Mutating a minibinder against a Bacteroidales helicase-associated domain protein

The starting design is a 66-residue minibinder with three helices. Its target is a helicase-associated domain-containing protein from Bacteroidales, possibly just one domain of it.

Target sequence: MENMTKREANWQESYKELLAYVEEHGQLPNKKKSDKRGLLNWWKYNKKLMKAGKLDDEHMQLLIELSDKRRVHLLFADESGDDE

Starting design: PKNFSKKERLQLIKEVYFLFMGSGKYASKKDVLDARRHLRRRGASERLIDELVLRAARLHYAMNAQ

Modelled complex:
């Protein structure tokens, strides 16, 4: 039995490429960057799986780690707003 | 406070994220309060709740802000 399937190897390769991009730029590729469209489509596919509850736990952990590296300045809808 | 394994913490983040999914780009105040209440029911300390809500919010933003 293989330790890593061809599909899993392809997933890890795409993850590694996207991670390197985010580490360098602080953001996901812009949809206008044609040379990165494969990575953006890969990200969108995994997003679809995650929203459907079908994403493997190991893959979800890696995507969470990737999201930790994104540059963000506002995370909650009313962070600048009201006390309750 | 209850100790949570790595796998249990991942499951809690998933549960919080699903509570956020109906919000736009950012988690709403209502969804955040619901998530915090949920995690308290699961036995999480306030420190752990703060961490898990933040990580789920970062994930939510990443999924919606491309």
């Amino acid at each position: 039995m293989e330790n890593m399937t061809k599909r899993e190897a392809n997933w890890q390769e795409s993850y590694k490429e996207l991670l390197a991009y985010v580490e360098e730029h602080g953001q996901l590729p812009n949809k206008k960057k044609s040379d990165k469209r494969g990575l953006l489509n890969w990200w969108k596919y995994n997003k679809k799986l995650m929203k459907a509850g079908k994403l493997d736990d190991e893959h979800m952990q890696l995507l969470i780690e990737l999201s930790d590296k994104r540059r963000v300045h506002l995370l909650f809808a009313d962070e600048s707003g009201d006390d309750e | 406070p209850k100790n949570f394994s790595k796998k249990e913490r991942l499951q809690l983040i998933k549960e919080v994220y699903f509570l956020f999914m109906g919000s736009g780009k950012y988690a709403s105040k209502k969804d955040v309060l619901d998530a915090r209440r949920h995690l308290r029911r699961r036995g999480a300390s306030e420190r752990l709740i703060d961490e898990l809500v933040l990580r789920a919010a970062r994930l939510h933003y990443a999924m919606n802000a491309q």

Every structure and every effect on binding described here is a computed estimate, presumably a sensible one, and none has been measured.

Binder helix 1 lays L10, I13, Y17 and M21 against target D57, I64, M50 and K51, respectively, while its K14 forms a salt bridge with target D57. From helix 3, L59, A62 and M63 cover a surface that includes target W43 and M50, and the binder's R55 and R58 make polar contacts around target D68. The loop after helix 1, with parts of helices 2 and 3, meets the target's L74 to D78 stretch. Each mutation is made in the binder, on the best design so far, called the template.

1. L10V comes out level with the starting design in the prediction. In helix 1, leucine rests on target D57, whereas the shorter, branched valine meets target M60 and Q61. The salt bridge from binder K14 to target D57 disappears, so either it matters little or the new packing makes up for it. The template keeps leucine.

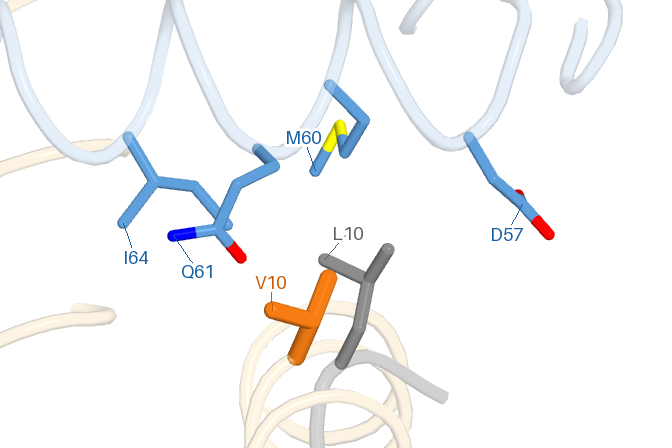
L10V is shown near target D57, M60, Q61 and I64, with the old side chain in gray, the new one in orange and target residues in blue. Throughout, dashed lines are the polar contacts of just the one model drawn; some don't hold up in repeat predictions, and the text doesn't count them.

2. M21Y makes no real difference to the prediction and is not kept. Both side chains lie against target K51 from helix 1, and tyrosine adds a hydrogen bond to that residue's backbone. Such a bond replaces bonds to water, which may be why it brings no net gain.

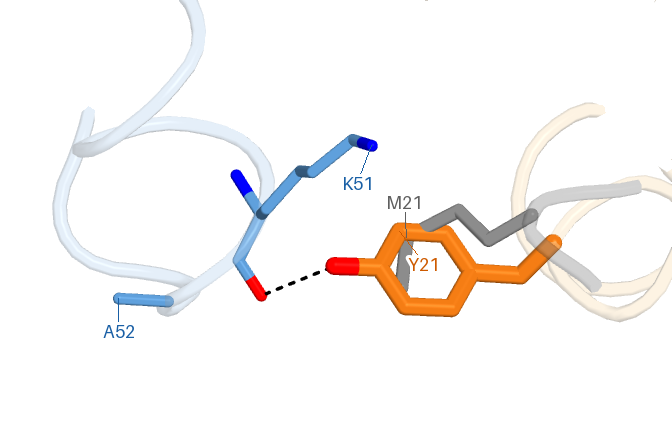
M21Y is shown beside target K51 and A52.

3. With K14F, the mutant comes out behind in the prediction. Lysine pairs its charge with target D57 and runs its carbon chain along target M60, while the phenylalanine mutant cannot be placed reliably. Since mutant 1 loses the salt bridge without penalty, the trouble may lie partly in putting a rigid ring at this polar site. Lysine stays.

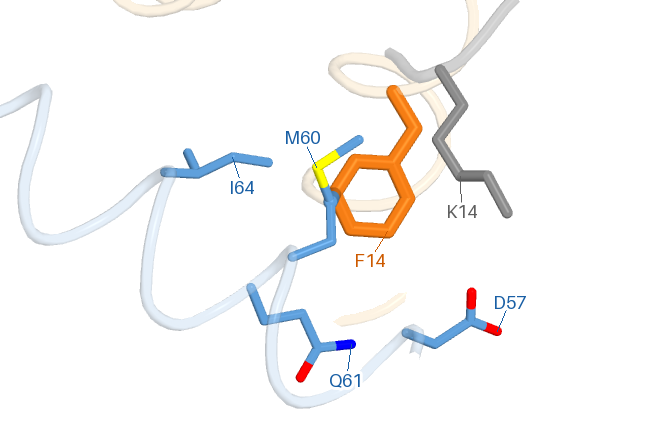
K14F is shown with target D57, M60, Q61 and I64.

4. A65Q, at the end of helix 3, finishes about even with the template. Alanine only grazes target R70, and the longer glutamine settles against it. Meanwhile binder Y26 loses target L74 and L75, and binder K29 loses target D78, perhaps cancelling the gain. The mutation is dropped.

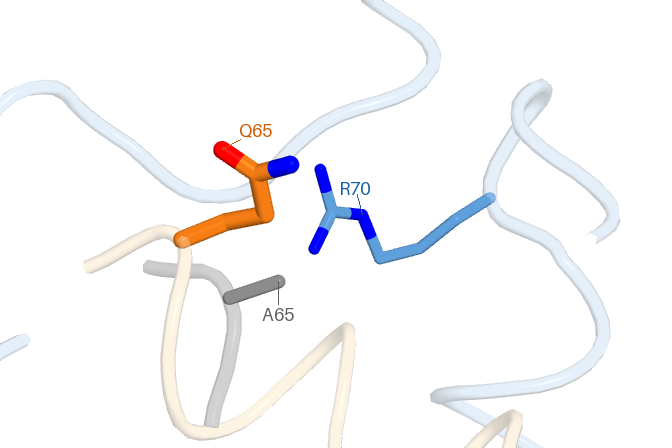
A65Q is shown next to target R70.

5. The prediction is essentially unchanged by A57V, so alanine remains. In helix 3 it touches target F76, but valine finds no lasting partner. The binder's loop also loosens: Y26 leaves target L74 and A77, and binder A27 loses its backbone hydrogen bond to target A77. These contacts appear to be dispensable.

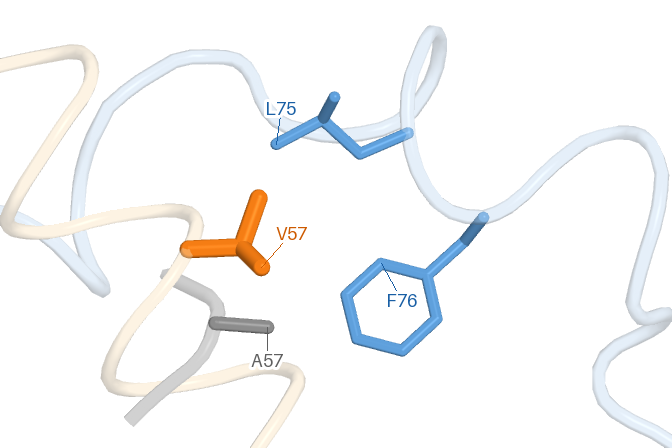
A57V is shown near target L75 and F76.

6. R58L also comes out level and is not adopted. From helix 3, arginine hydrogen-bonds to the backbone of target D68 and R70 and leans on target L75. Leucine cannot make those bonds and merely brushes target V72, and binder K29 loses target D78. The contacts do not explain why this costs so little.

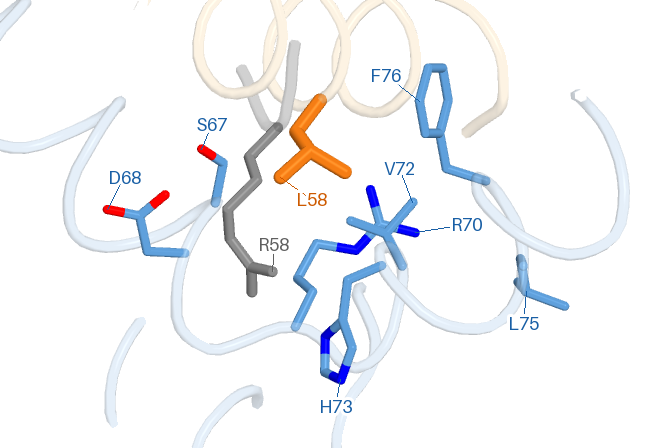
R58L is shown among target residues including D68, R70, V72 and L75.

7. S28R leaves the prediction about where it was. This loop serine hardly reaches target A77, and arginine does no more despite its length and charge. Binder K29 again parts from target D78, and the template keeps serine.

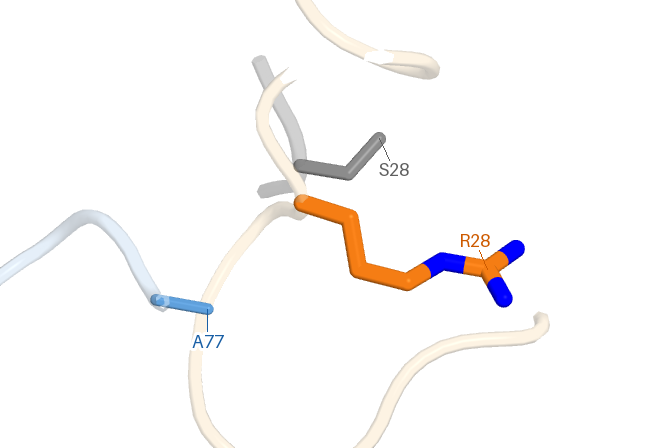
S28R is shown beside target A77.

8. S28M likewise ties with the template and is set aside. Unlike serine, the flexible, nonpolar methionine does rest against target A77, but covering so small a side chain probably buries too little surface to matter.

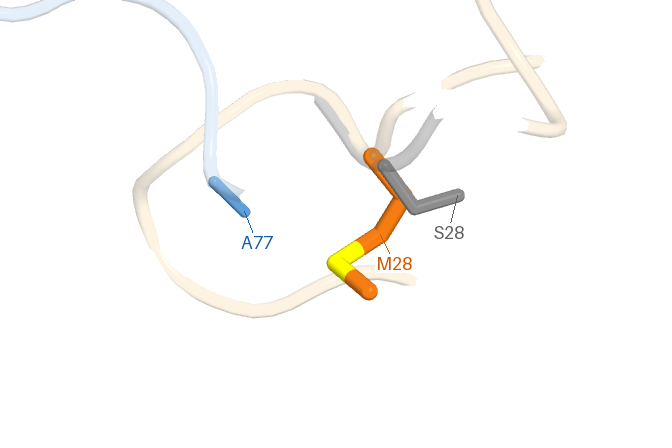
S28M is shown with target A77.

9. Y26K comes out ahead in the prediction and becomes the template. The loop tyrosine spreads across target L74, L75, F76 and A77, whereas lysine only skims A77, and binder K29 loses target D78. Lost contacts alone do not explain a gain. One possibility is that a positive charge suits the target's acidic tail better than an aromatic ring does.

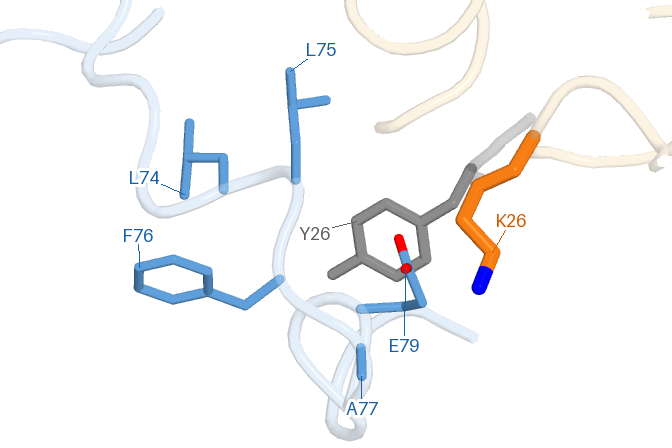
Y26K is shown near target L74, L75, F76, A77 and E79.

10. I13P falls far behind the new template in the prediction and is discarded. Isoleucine makes a hydrophobic contact with target I64, and the proline mutant has no dependable placement. Proline lacks the backbone amide hydrogen a helix needs, so it probably distorts helix 1 as well as removing that contact.

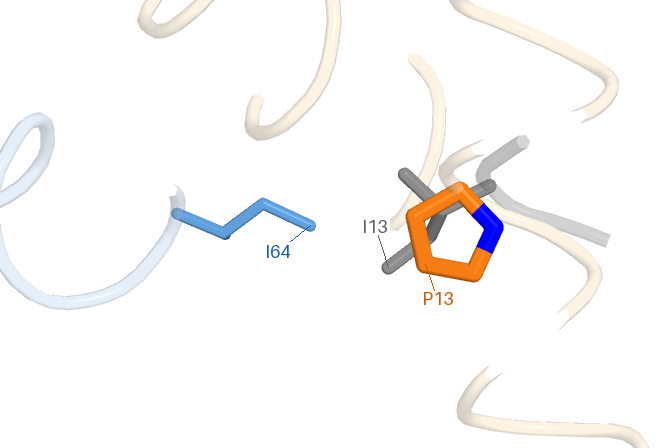
I13P is shown next to target I64.

11. The prediction puts R58Y far behind, and arginine stays. In this template it hydrogen-bonds to the backbone of target S67, D68 and R70 and lies against target D68 and L75. The tyrosine mutant's position is uncertain. Leucine is tolerated here on the earlier template, so the bulky ring may be the problem, or the arginine may matter more after Y26K.

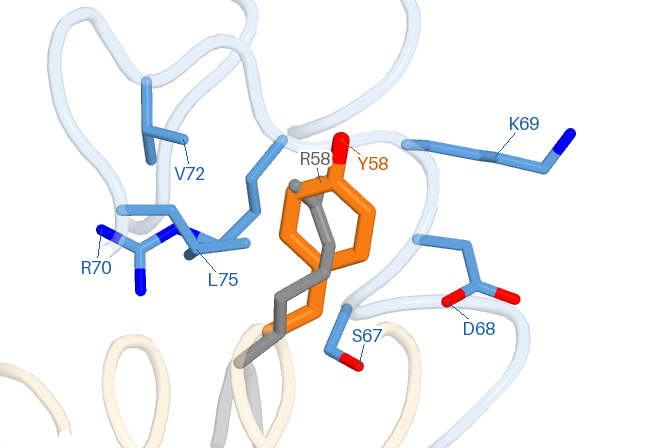
R58Y is shown among target residues including S67, D68, R70 and L75.

12. K25P comes out behind and is not kept. Neither residue holds a stable contact with the target from this loop position, so the effect is presumably indirect. Proline may restrict the loop's shape, and it also removes a positive charge that could complement the target's acidic tail.

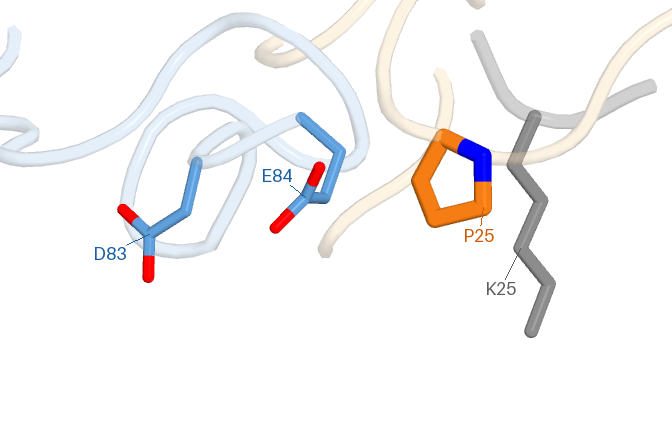
K25P is shown with target D83 and E84.

13. L59H trails the template in the prediction, so leucine is retained. From helix 3, it sits against target M50 and I64, both nonpolar. No trustworthy arrangement emerges for the histidine mutant, whose polar ring is probably a poor match for this greasy patch.

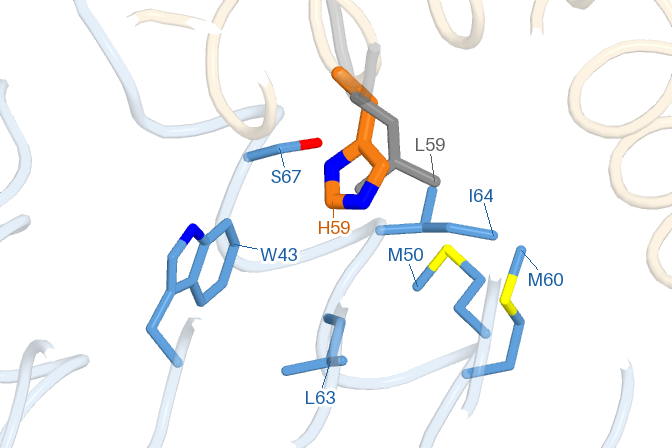
L59H, with the mutant laid onto the template's pose, is shown near target residues including W43, M50 and I64.

14. With A62M, the mutant comes out ahead in the prediction and takes over as template. Alanine in helix 3 touches target W43 and R70, with a backbone hydrogen bond to W43. Methionine lacks that bond but keeps both neighbors and extends to target L28, L66 and S67, while binder M63 gains target K51. The long, flexible side chain seems to fill a largely hydrophobic pocket that alanine leaves open.

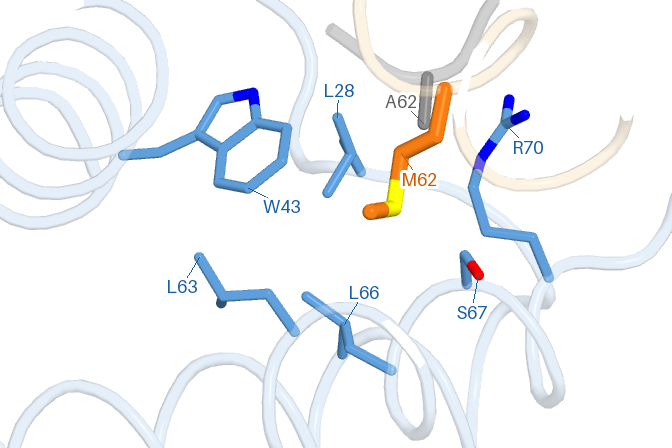
A62M is shown among target L28, W43, L63, L66, S67 and R70.

15. Y61K moves ahead in the prediction and is carried forward. In helix 3, tyrosine lies against target R70, V72 and L75. Lysine keeps the L75 contact and hydrogen-bonds to the backbone of target H73 and L74, plausibly because its amino group suits exposed carbonyl oxygens. Binder L10 also picks up target Q61, and binder R58 picks up target V72.

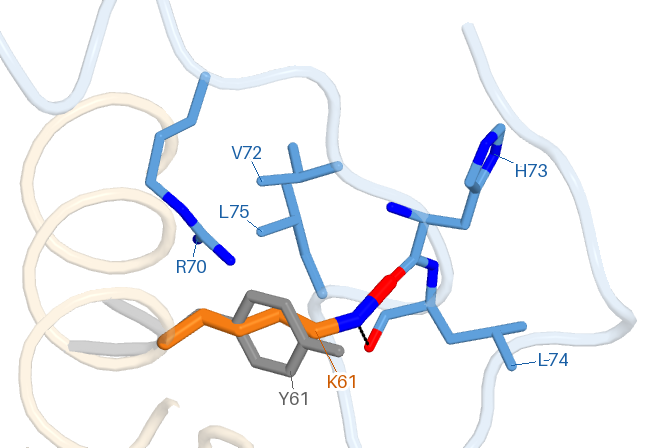
Y61K is shown near target R70, V72, H73, L74 and L75.

16. Reverting with M62A lands the mutant far behind in the prediction. Alanine still touches target W43 and R70 but gives up target L28, L66 and S67. Nearby, binder R58 loses its hydrogen bond to target S67, binder L59 shifts from target S67 to I64, and binder M63 trades its contact with target K51 for a backbone hydrogen bond to target K47. The drop supports the idea that the pocket needs filling, and methionine stays.

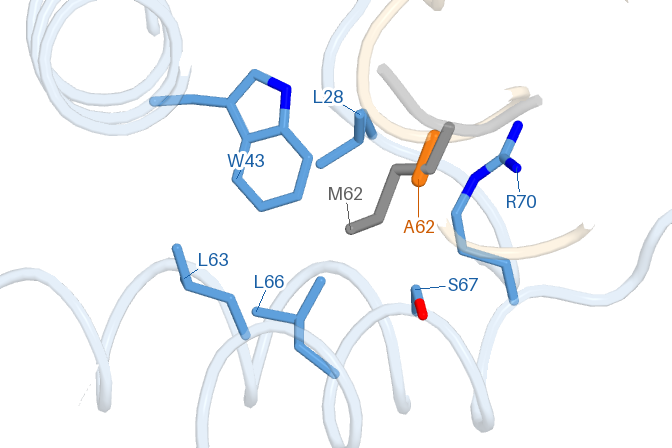
M62A is shown among target L28, W43, L63, L66, S67 and R70.

17. Y17F comes out ahead in the prediction and joins the template. Without its hydroxyl, the helix 1 ring moves from target M50 to M60, and binder F18 takes up M50. Binder L59 gains target I64 and binder M63 a backbone hydrogen bond to target K47, while binder K26 loses target L75 and binder R58 loses target V72 and L75. A wholly nonpolar ring may let the helix settle better on the target's methionines.

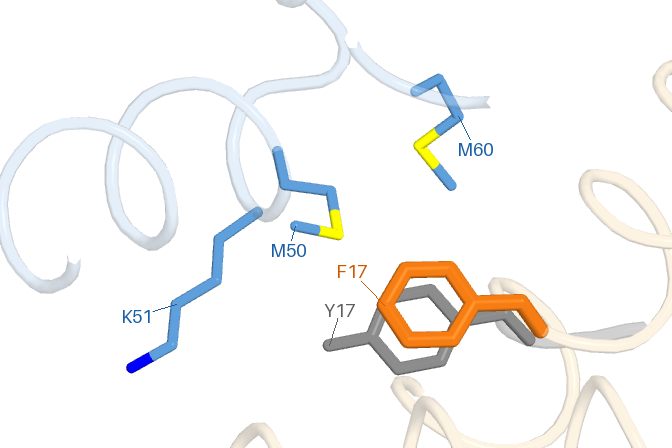
Y17F is shown with target M50, K51 and M60.

18. L59I ends up behind in the prediction and is rejected. Isoleucine keeps target M50 but exchanges target I64 for L63 and S67. Binder F17 and F18 lose their methionine partners, although binder K26 and R58 regain target L75 and binder K61 hydrogen-bonds to the backbone of target L74. Branching closer to the backbone seems to disturb the central packing. Together with L59H, this suggests that the site selects for shape as well as hydrophobicity.

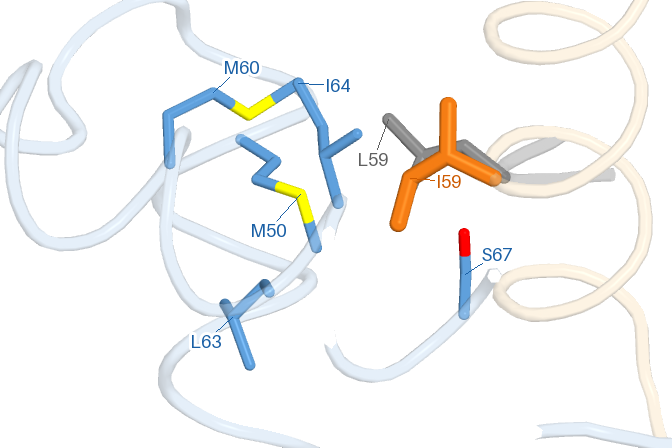
L59I is shown near target M50, M60, L63, I64 and S67.

19. L54M comes out level in the prediction, leaving the template as it is. Both residues rest on target L74 from helix 3, and binder K6 loses target Q61 at no evident cost. Either of these similarly sized nonpolar side chains appears to serve.

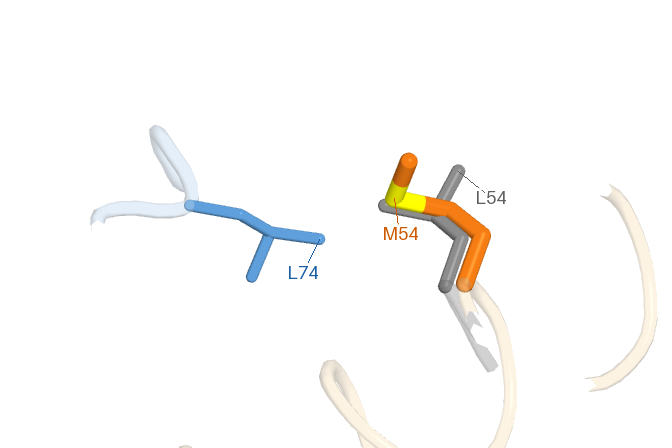
L54M is shown beside target L74.

The best design overall is mutant 17, which carries Y17F, Y26K, Y61K and A62M. It comes out far ahead of the starting design in the prediction, and its interface is modelled with confidence.

Final design: PKNFSKKERLQLIKEVFFLFMGSGKKASKKDVLDARRHLRRRGASERLIDELVLRAARLHKMMNAQ

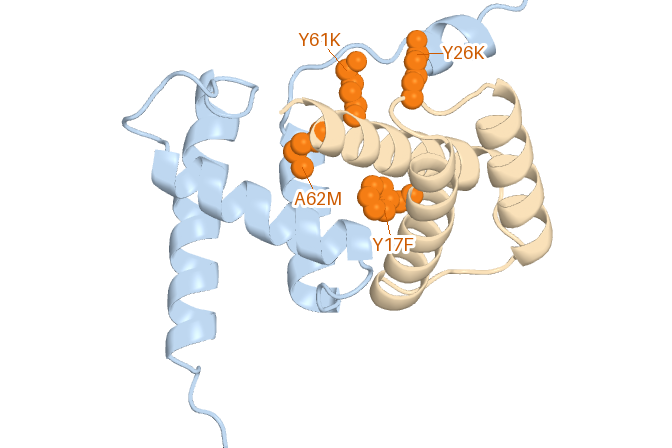
The whole final complex is shown with the target in pale blue, the binder in pale orange and the side chains that differ from the start as orange spheres.

Against this target, the predictions favor a closely fitted hydrophobic center built from binder helices 1 and 3. The clearest preference is for a long nonpolar side chain at binder position 62, where methionine reaches target L28, W43 and L66. Leucine is favored at position 59, against target M50 and I64, and phenylalanine at 17, against target M60. Binder I13, F18 and M63 complete this surface, though the last two are not varied.

Around that center, the predictions favor flexible, positively charged side chains. Lysine is preferred to tyrosine at binder positions 26 and 61, although the hydrogen bonds first seen for K61 do not persist in the final model. Binder K14, K29 and R55 pair with target D57, E79 and D68, respectively, and binder R58 hydrogen-bonds to the target backbone at S67, D68 and R70.

The predictions disfavor proline at binder positions 13 and 25, the aromatic rings tried at 14 and 58, histidine or isoleucine at 59, and alanine at 62. Extra contacts from positions 21, 28 and 65 bring no predicted gain, so the fit of the central side chains deserves attention first.